# Tuning an antibody against a NifB/NifX family protein

The target is a NifB/NifX family molybdenum-iron cluster-binding protein from Methanomicrobiaceae, possibly just one domain of it: MKIAVAKDENIVAEHFGHCHQYALFTVENNQIIEEKLLDAPEHAPGVIPKFLSENGANVVLAGGMGQGAISLFNEMGITVYLGVCGTIEEAIQKYIDGSLVSGQNVCDH

The starting binder is an antibody Fv, with heavy and light variable domains: VH: EVQLVQSGGGLVQPGRSLRLSCTASGFTFSDYEMSWVRQAPGKGLEWVGFIRTKLVRYTTEYAASVKGRFTISRDDSKSIAYLQMNSLKTEDTAVYYCTRETDTKSYWGQGTLVTVSS VL: DVVMTQSPLSLPVTPGEPASISCRSSQSLVNNNGKTYLDWYLQKPGQSPQLLIYLASNRASGVPDRFSGSGSGTDFTLKISRVEAEDVGVYYCMQNLHNSRITFGPGTKVDIK

Folding the sequences together gives this model.
């Protein structure tokens, strides 16, 4: 299973589509077995969701995300957690142990 | 700017040990895997191994030629990667490079010569 | 491990003429994400290796556009449209398909002749 986290330094990025990197974690048997840093492609409609899907993401963690991206992830069968705060380490660990709660979308109007 | 500055090489007899250091600056060291690559005199590049990040529990991979003799470690608080070389053989004589890569960029240290000779 | 080969191993060139280097892998370098994990490095005399081409066809920052990479699967080519004197050195292809065992080609030495 692969989990993508929108990255701003060591914290979860507030805006899914405005970060420079994504951290892609591969998890097996509740352990992280690989972490890959992905440089964000150029911003355009649908580019980031397709990019993460092509990299094998099953789950995405971010602070907020536009409704268009949410819809694309849903169509791709990719689970989205919103309102995710704090360090990437805290977020990924909460996801793995089942304690991460999807919160309010920061970008929801 | 990204910099990788290496130290710790030299002349050593077979069977002895050396530790190489690679000091990083200009980036968040703890976010990146660090690799070692060597080049024997007049020969091509050979990957030695790498060490993963804290979130992957600092797991390591090694080339078969060095596995069991070489140990890669890191100190994220000092931004230093290490290559501990034990039971050195004459065929380990090479310039050793530390590297940091992403899928779009590569940075290499200046290289450190290790000579294993009687 | 993925075995990488290069042809030729030595390439004497005349400045202003084109040059071409082949690289082959023992298995496909195309990942499930559709990307091809084949890089080219240049090691100029007395220097550390420098990234030239990444993901088979993309020039690294600061690399002149006379360098181009192509290929997919197991067969790859680096082309220099017009060789210049500063292009001398050893060219290596490298694979990092599985992020576990990186392997290099044997190198192609390019020299002015």
């Amino acid at each position: 299973m692969k989990i993508a986290v929108a990255k701003d330094e060591n914290i979860v990025a507030e805006h899914f589509g405005h970060c420079h990197q994504y951290a892609l974690f591969t998890v097996e048997n509740n352990q992280i077995i690989e972490e890959k840093l992905l440089d964000a492609p150029e911003h355009a409609p649908g580019v980031i969701p397709k990019f993460l899907s092509e990299n094998g993401a099953n789950v995405v963690l971010a602070g907020g995300m536009g409704q268009g991206a949410i819809s694309l992830f849903n169509e791709m069968g990719i689970t989205v957690y919103l309102g995710v705060c704090g360090t990437i380490e805290e977020a990924i660990q909460k996801y793995i142990d089942g304690s991460l709660v999807s919160g309010q979308n920061v970008c929801d109007h | 700017e990204v910099q990788l500055v290496q130290s710790g090489g030299g002349l050593v007899q077979p069977g002895r040990s050396l530790r190489l250091s690679c000091t990083a600056s200009g980036f968040t060291f703890s976010d990146y895997e660090m690799s070692w690559v060597r080049q024997a005199p007049g020969k091509g590049l050979e990957w030695v191994g790498f060490i993963r990040t804290k979130l992957v529990r600092y797991t390591t991979e090694y080339a078969a030629s060095v596995k069991g003799r070489f140990t890669i470690s890191r100190d994220d608080s000092k931004s230093i990667a290490y290559l501990q070389m034990n039971s050195l053989k004459t065929e380990d004589t090479a310039v050793y490079y530390c590297t940091r890569e992403t899928d779009t960029k590569s940075y290499w240290g200046q290289g450190t010569l290790v000579t294993v000779s009687s | 491990d993925v075995v990488m080969t290069q042809s030729p191993l030595s390439l004497p060139v005349t400045p202003g003429e084109p040059a071409s280097i082949s690289c082959r892998s023992s298995q496909s370098l195309v990942n499930n994400n559709g990307k091809t994990y084949l890089d080219w490095y240049l090691q100029k005399p007395g220097q550390s290796p420098q990234l030239l081409i990444y993901l088979a066809s993309n020039r690294a920052s600061g690399v002149p556009d006379r360098f181009s990479g192509s290929g997919s699967g197991t067969d790859f080519t680096l082309k220099i449209s017009r060789v210049e004197a500063e292009d001398v050195g050893v060219y290596y292809c490298m694979q990092n398909l599985h992020n576990s065992r990186i392997t290099f080609g044997p190198g192609t030495k390019v020299d002015i002749k």

The site centres on the target's strand residues Q31 to D39, where acidic E34, E35 and D39 sit among hydrophobic side chains and basic K36. Nearby lie K7, F25 and helical residues including E54, N55 and E89. The heavy chain makes most of the starting contacts.

Numbering is sequential along each chain, with no antibody scheme applied. Every structure and outcome here is a computational prediction, untested by experiment. Each round is compared with the baseline, the best design so far.

## 1. Heavy-chain L55I

Heavy-chain L55, in CDR-H2, rests against target F25 and E89. What happens if its branch moves closer to the backbone?

Predicted binding is essentially unchanged, so leucine stays. Isoleucine keeps those contacts and also reaches target I32, E35 and I92. Touching more residues need not mean fitting better.

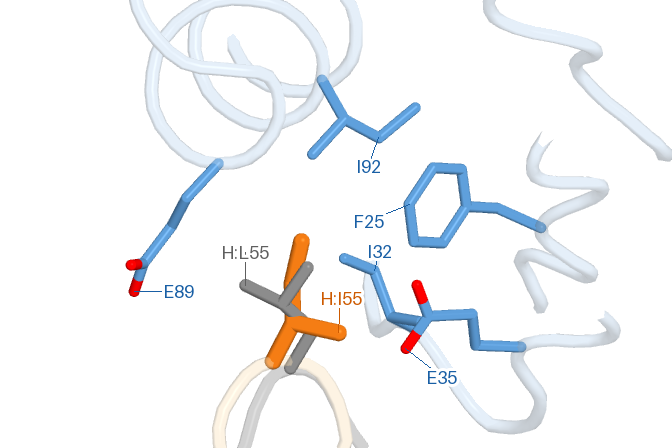
Heavy-chain L55I with target F25, I32, E35, E89 and I92, showing the old side chain in gray, the new one in orange and the target in blue. In every panel, a dashed line is a polar contact in that particular model; the text goes by what most predictions agree on, which may be fewer bonds.

## 2. Light-chain Y37E

Light-chain Y37, in CDR-L1, only grazes target K36 and N55. How does an acid fare in place of this ring?

It comes out ahead in the prediction, and Y37E joins the baseline. The glutamate has no lasting contact with the target, but heavy-chain T102 now leans on target D39, while heavy-chain D103 meets target L38 and hydrogen-bonds to the D39 backbone. The benefit may be indirect, with CDR-H3 settling closer to the strand.

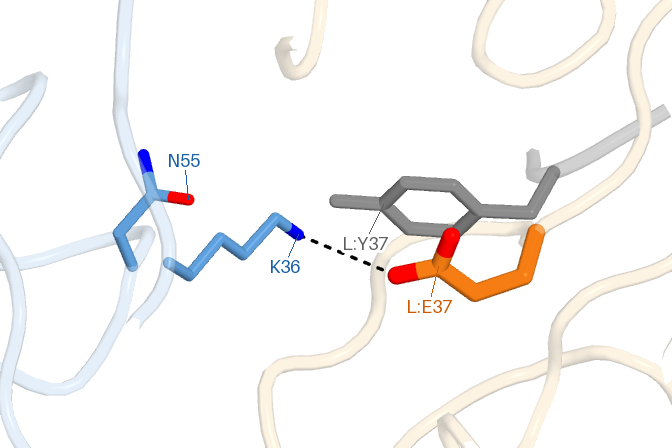
Light-chain Y37E with target K36 and N55.

## 3. Heavy-chain T102S + light-chain N99Y

Heavy-chain T102, in CDR-H3, touches and hydrogen-bonds to target D39. Light-chain N99, in CDR-L3, does the same with target E34. What follows from trimming the first and enlarging the second?

Predicted affinity falls sharply, and both mutations are dropped. Serine loses hold of D39, tyrosine merely brushes E34, and heavy-chain D103 loses its bond to the D39 backbone. The missing hydrogen bonds probably matter, but the blame cannot be divided between the mutations.

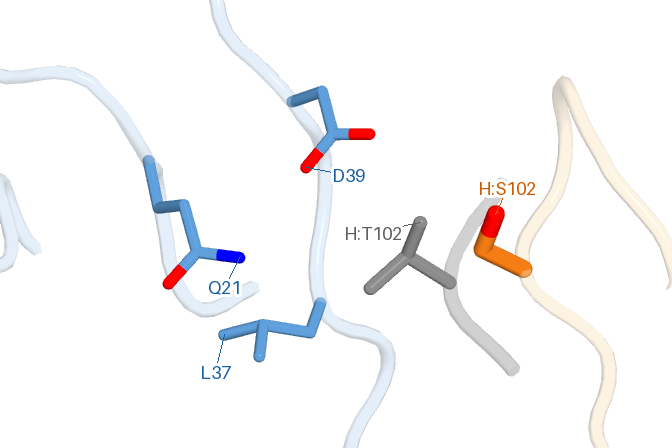
Heavy-chain T102S with target Q21, L37 and D39.

## 4. Heavy-chain D103N

Heavy-chain D103 lies against target L38 and hydrogen-bonds to the backbones of L37 and D39, with its charge near the D39 side chain. Does an amide suit this spot?

The swap is predicted to strengthen binding and is carried forward. Asparagine keeps the L38 contact and the D39 backbone bond, though the L37 bond is absent from this model. The likely gain is relief of repulsion between acids, with little change in shape.

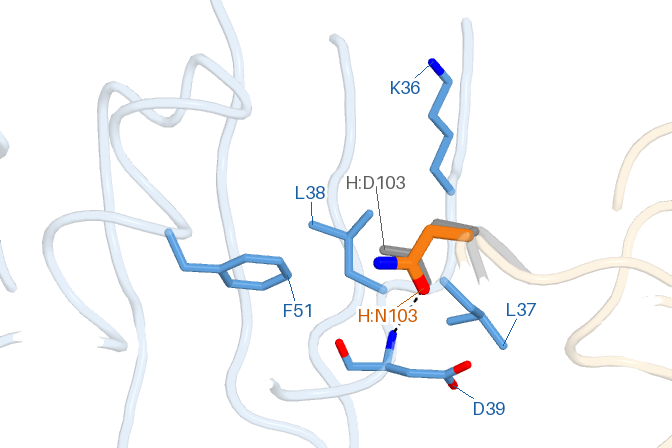
Heavy-chain D103N with target K36, L37, L38, D39 and F51.

## 5. Heavy-chain L55I

Heavy-chain L55 still sits against target F25 and E89. Does isoleucine behave differently on the present baseline?

Predicted affinity holds about level, and leucine remains. Isoleucine adds contacts with target I32 and E35, but the patch seems to accept either hydrophobic shape.

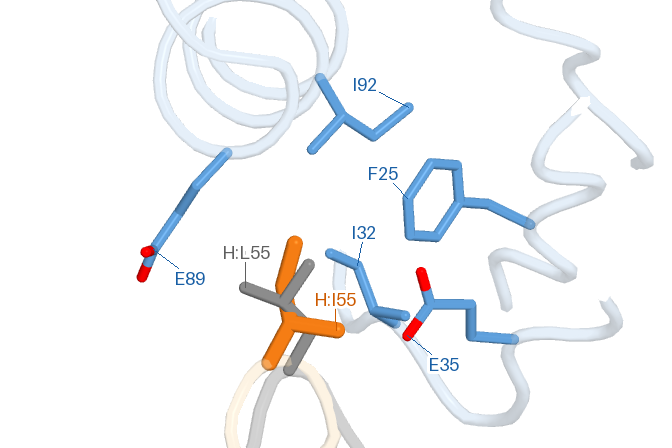
Heavy-chain L55I with target F25, I32, E35, E89 and I92.

## 6. Light-chain N33G

Light-chain N33, in CDR-L1, hydrogen-bonds to the backbone of target N55. What does removing its side chain do?

The prediction hardly moves, and the baseline stands. Glycine only skims target E54 and G56. The lost bond may be worth little because water can readily replace it.

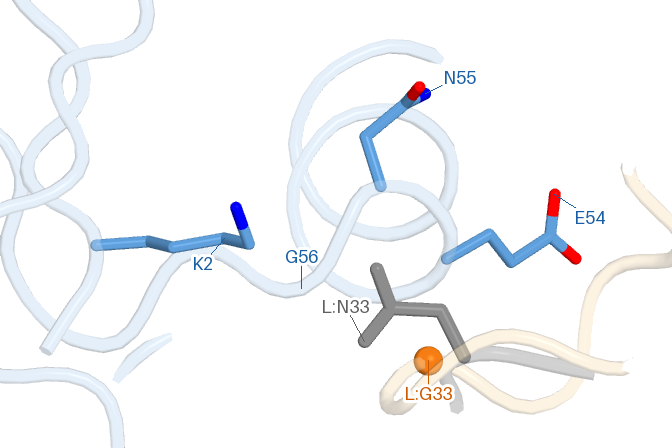
Light-chain N33G with target K2, E54, N55 and G56.

## 7. Heavy-chain T102R

Heavy-chain T102 touches target D39 and hydrogen-bonds to it. How does a positive side chain fare beside that acid?

Predicted binding is reduced, so threonine stays. Arginine forms no salt bridge with D39 and instead lands near target K36, another positive charge. A new bond from light-chain N33 to the target G56 backbone evidently cannot compensate for this likely repulsion and the lost grip on D39.

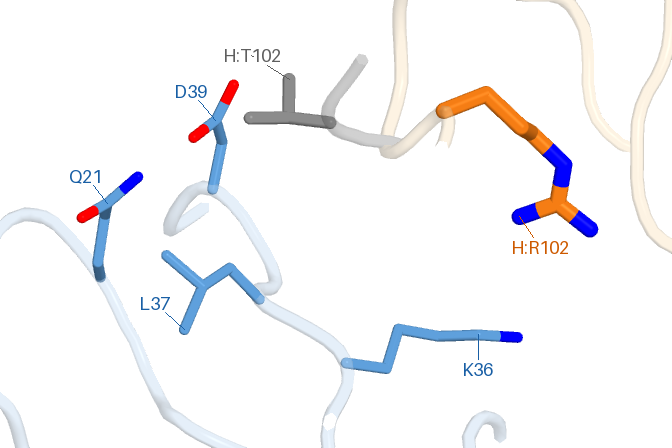
Heavy-chain T102R with target Q21, K36, L37 and D39.

## 8. Heavy-chain E33K

Heavy-chain E33, in CDR-H1, makes no consistent contact with the target. What comes of reversing its charge?

Predicted affinity rises, and E33K enters the baseline. Lysine forms a salt bridge with target E34, and so does heavy-chain R52, while light-chain N99 gives up its hydrogen bond to that residue. Replacing an acid with a base probably makes this region more welcoming to the target's glutamate.

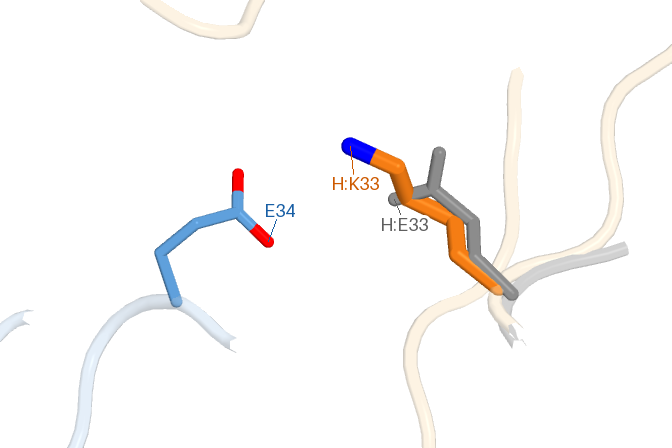
Heavy-chain E33K with target E34.

## 9. Heavy-chain N103H

Heavy-chain N103 nestles against target L38 and bonds to the D39 backbone. What does a polar ring do here?

The design comes out far behind in the prediction, and asparagine is retained. Histidine trades both contacts for one with target K36, and neighbouring heavy-chain T102 also loses D39. The ring is probably too bulky for a place that held the smaller aspartate and asparagine.

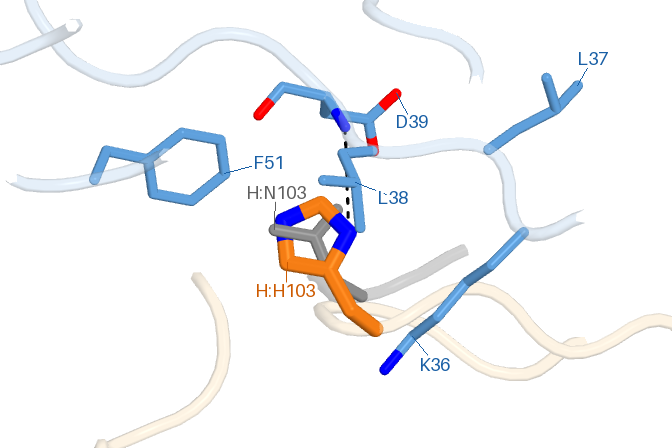
Heavy-chain N103H with target K36, L37, L38, D39 and F51.

## 10. Light-chain N33T

In the current baseline, light-chain N33 lies against target G56. Does a branched threonine make a difference?

Predicted binding stays much the same, so the mutation is set aside. Threonine keeps G56 and also touches target K2. Together with the glycine result, this suggests a tolerant position.

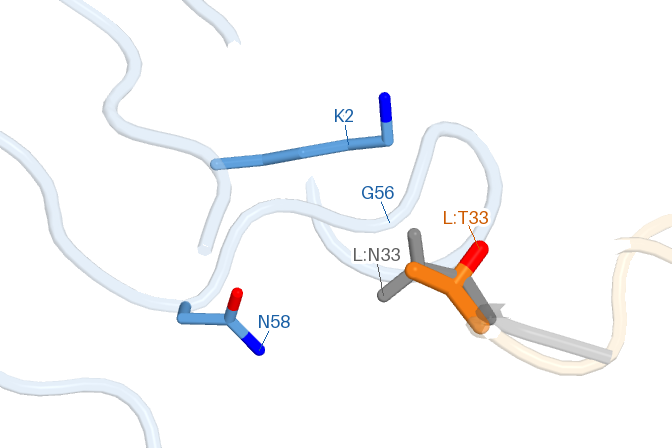
Light-chain N33T with target K2, G56 and N58.

## 11. Light-chain K35R

Light-chain K35, in CDR-L1, contacts target E54. What changes when arginine carries the positive charge?

The two designs are about even in the prediction, and lysine stays. Arginine makes a salt bridge with E54 and touches target N55. The contacts do not explain why this brings no gain.

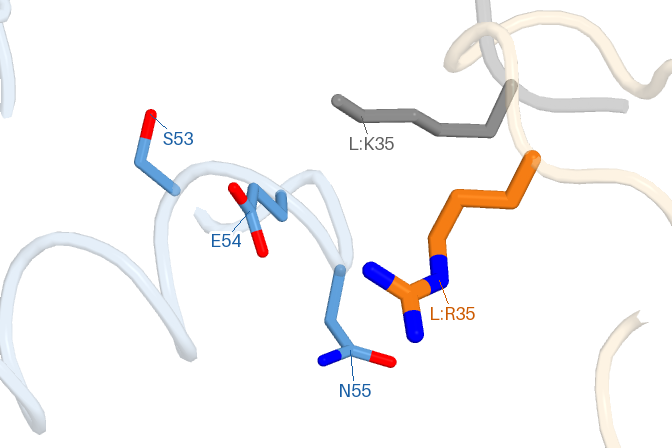
Light-chain K35R with target S53, E54 and N55.

## 12. Heavy-chain Y32G+L55I

Heavy-chain Y32, in CDR-H1, hydrogen-bonds to target Q21 and rests on L37, while heavy-chain L55 meets target F25 and E89. What happens when the ring goes and isoleucine comes in together?

Predicted binding is improved, and both mutations are kept. Glycine makes no stable contact, while isoleucine adds target I88. Nearby, heavy-chain S30 gains a hydrogen bond to target N10, heavy-chain D31 presses against target K7, and heavy-chain K54 forms a salt bridge with target E89.

Losing the ring may let the loops reseat. L55I alone made little difference on earlier baselines, but Y32G is never tested alone, so the credit belongs to the pair.

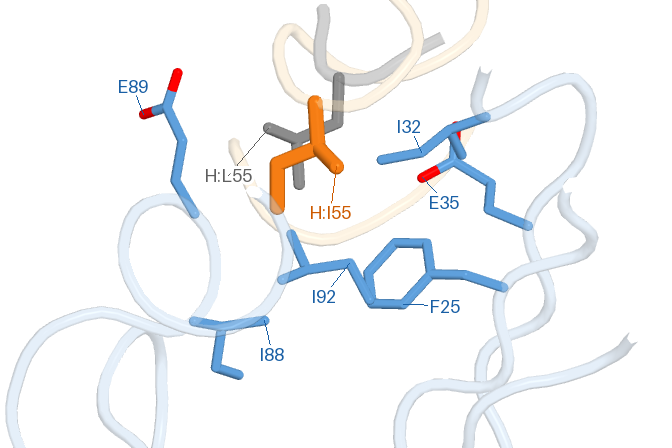
Heavy-chain L55I with target F25, I32, E35, I88, E89 and I92.

## 13. Light-chain N99L

Light-chain N99 now touches target E34 without a hydrogen bond. How does a nonpolar residue of similar size compare?

Predicted affinity is about the same, and asparagine remains. Leucine touches E34 too. With heavy-chain K33 and R52 pairing with that acid, a polar group may be unnecessary here.

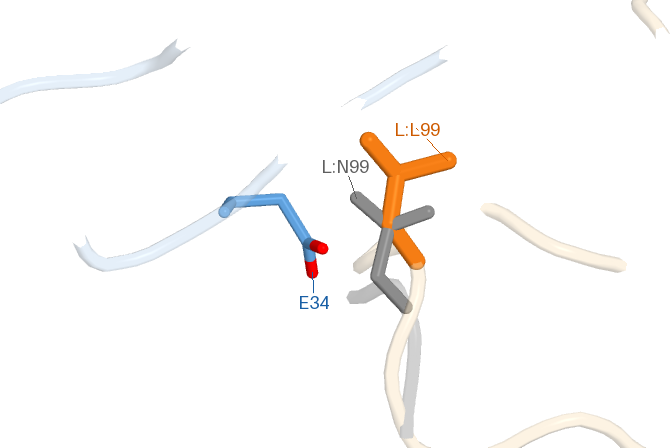
Light-chain N99L with target E34.

## 14. Heavy-chain R57N

Heavy-chain R57, in CDR-H2, lies along target Q31 and hydrogen-bonds to the I32 backbone. What is the effect of a shorter, neutral side chain?

The mutation is predicted to weaken binding and is discarded. Asparagine holds neither contact, probably for lack of reach. Heavy-chain I55 also shifts from target I88 toward I32.

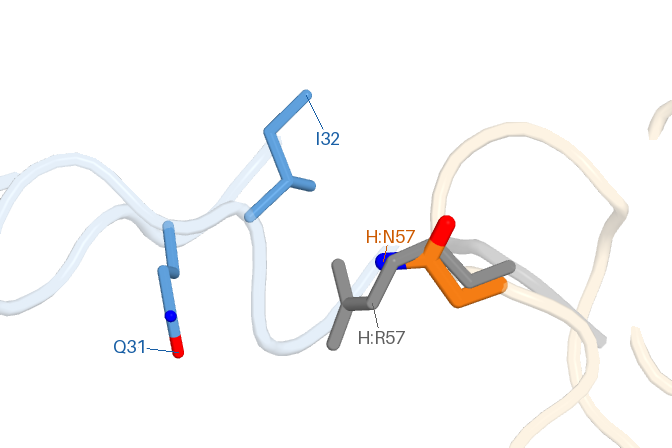
Heavy-chain R57N with target Q31 and I32.

## 15. Heavy-chain V56I

Heavy-chain V56, in CDR-H2, fits against target I32, I33, E34 and E35. What does one extra carbon do?

This design comes out behind in the prediction, so valine stays. Isoleucine touches the same residues, but heavy-chain I55 trades target I88 for I32, and heavy-chain T104 gains contact with target D39. Crowding may nudge the loop, although the contacts alone do not settle the cause.

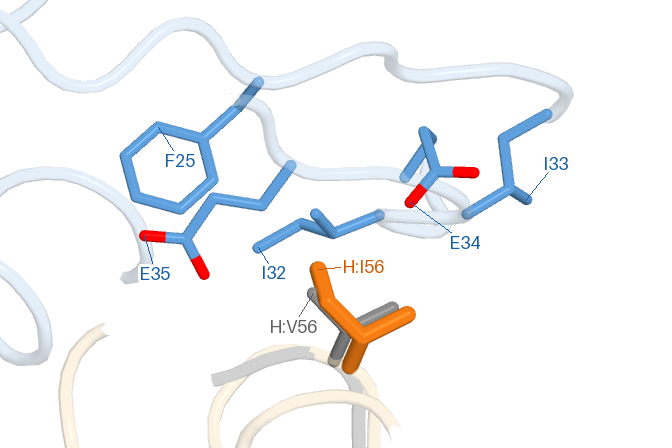
Heavy-chain V56I with target F25, I32, I33, E34 and E35.

## What this target wants from a binder

The best design comes from round 12 and carries heavy-chain Y32G+E33K+L55I+D103N with light-chain Y37E. It is far ahead of the start in the prediction, with a confidently modelled interface.

Its sequence is: VH: EVQLVQSGGGLVQPGRSLRLSCTASGFTFSDGKMSWVRQAPGKGLEWVGFIRTKIVRYTTEYAASVKGRFTISRDDSKSIAYLQMNSLKTEDTAVYYCTRETNTKSYWGQGTLVTVSS VL: DVVMTQSPLSLPVTPGEPASISCRSSQSLVNNNGKTELDWYLQKPGQSPQLLIYLASNRASGVPDRFSGSGSGTDFTLKISRVEAEDVGVYYCMQNLHNSRITFGPGTKVDIK

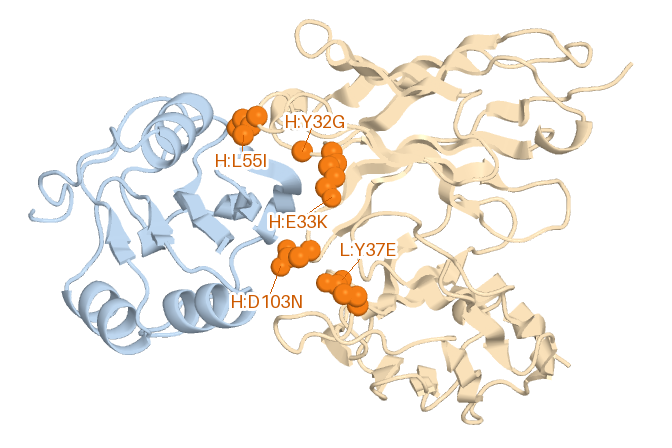
The final complex, with the target in pale blue, the binder in pale orange and side chains that differ from the start as orange spheres.

The predictions favor a heavy chain that follows the target's strand from Q31 to D39. At one end, they prefer long heavy-chain R57 reaching the target I32 backbone, compact V56 beside it, and leucine or isoleucine at position 55 against target F25. At the other, they prefer small, neutral, polar residues: heavy-chain T102 bonding to target D39, and N103 against L38 and the strand's backbone. Heavy-chain T53 and T104, never varied, hydrogen-bond to target E35 and D39.

They also favor well-placed charge. Heavy-chain K33 and R52 pair with target E34, and the final model places heavy-chain K54 with target E89, K105 with D39, and D31 with K7. Among these binder positions, only 33 is tested directly.

Light-chain positions 33 and 35 tolerate the substitutions tried, and position 99 accepts leucine. Glutamate is preferred to tyrosine at light-chain 37, as is glycine at heavy-chain 32 when accompanied by L55I.

The predictions argue against acids at heavy-chain 33 and 103, arginine at heavy-chain 102 near target K36, extra bulk at heavy-chain 56 or 103, and shortening heavy-chain R57.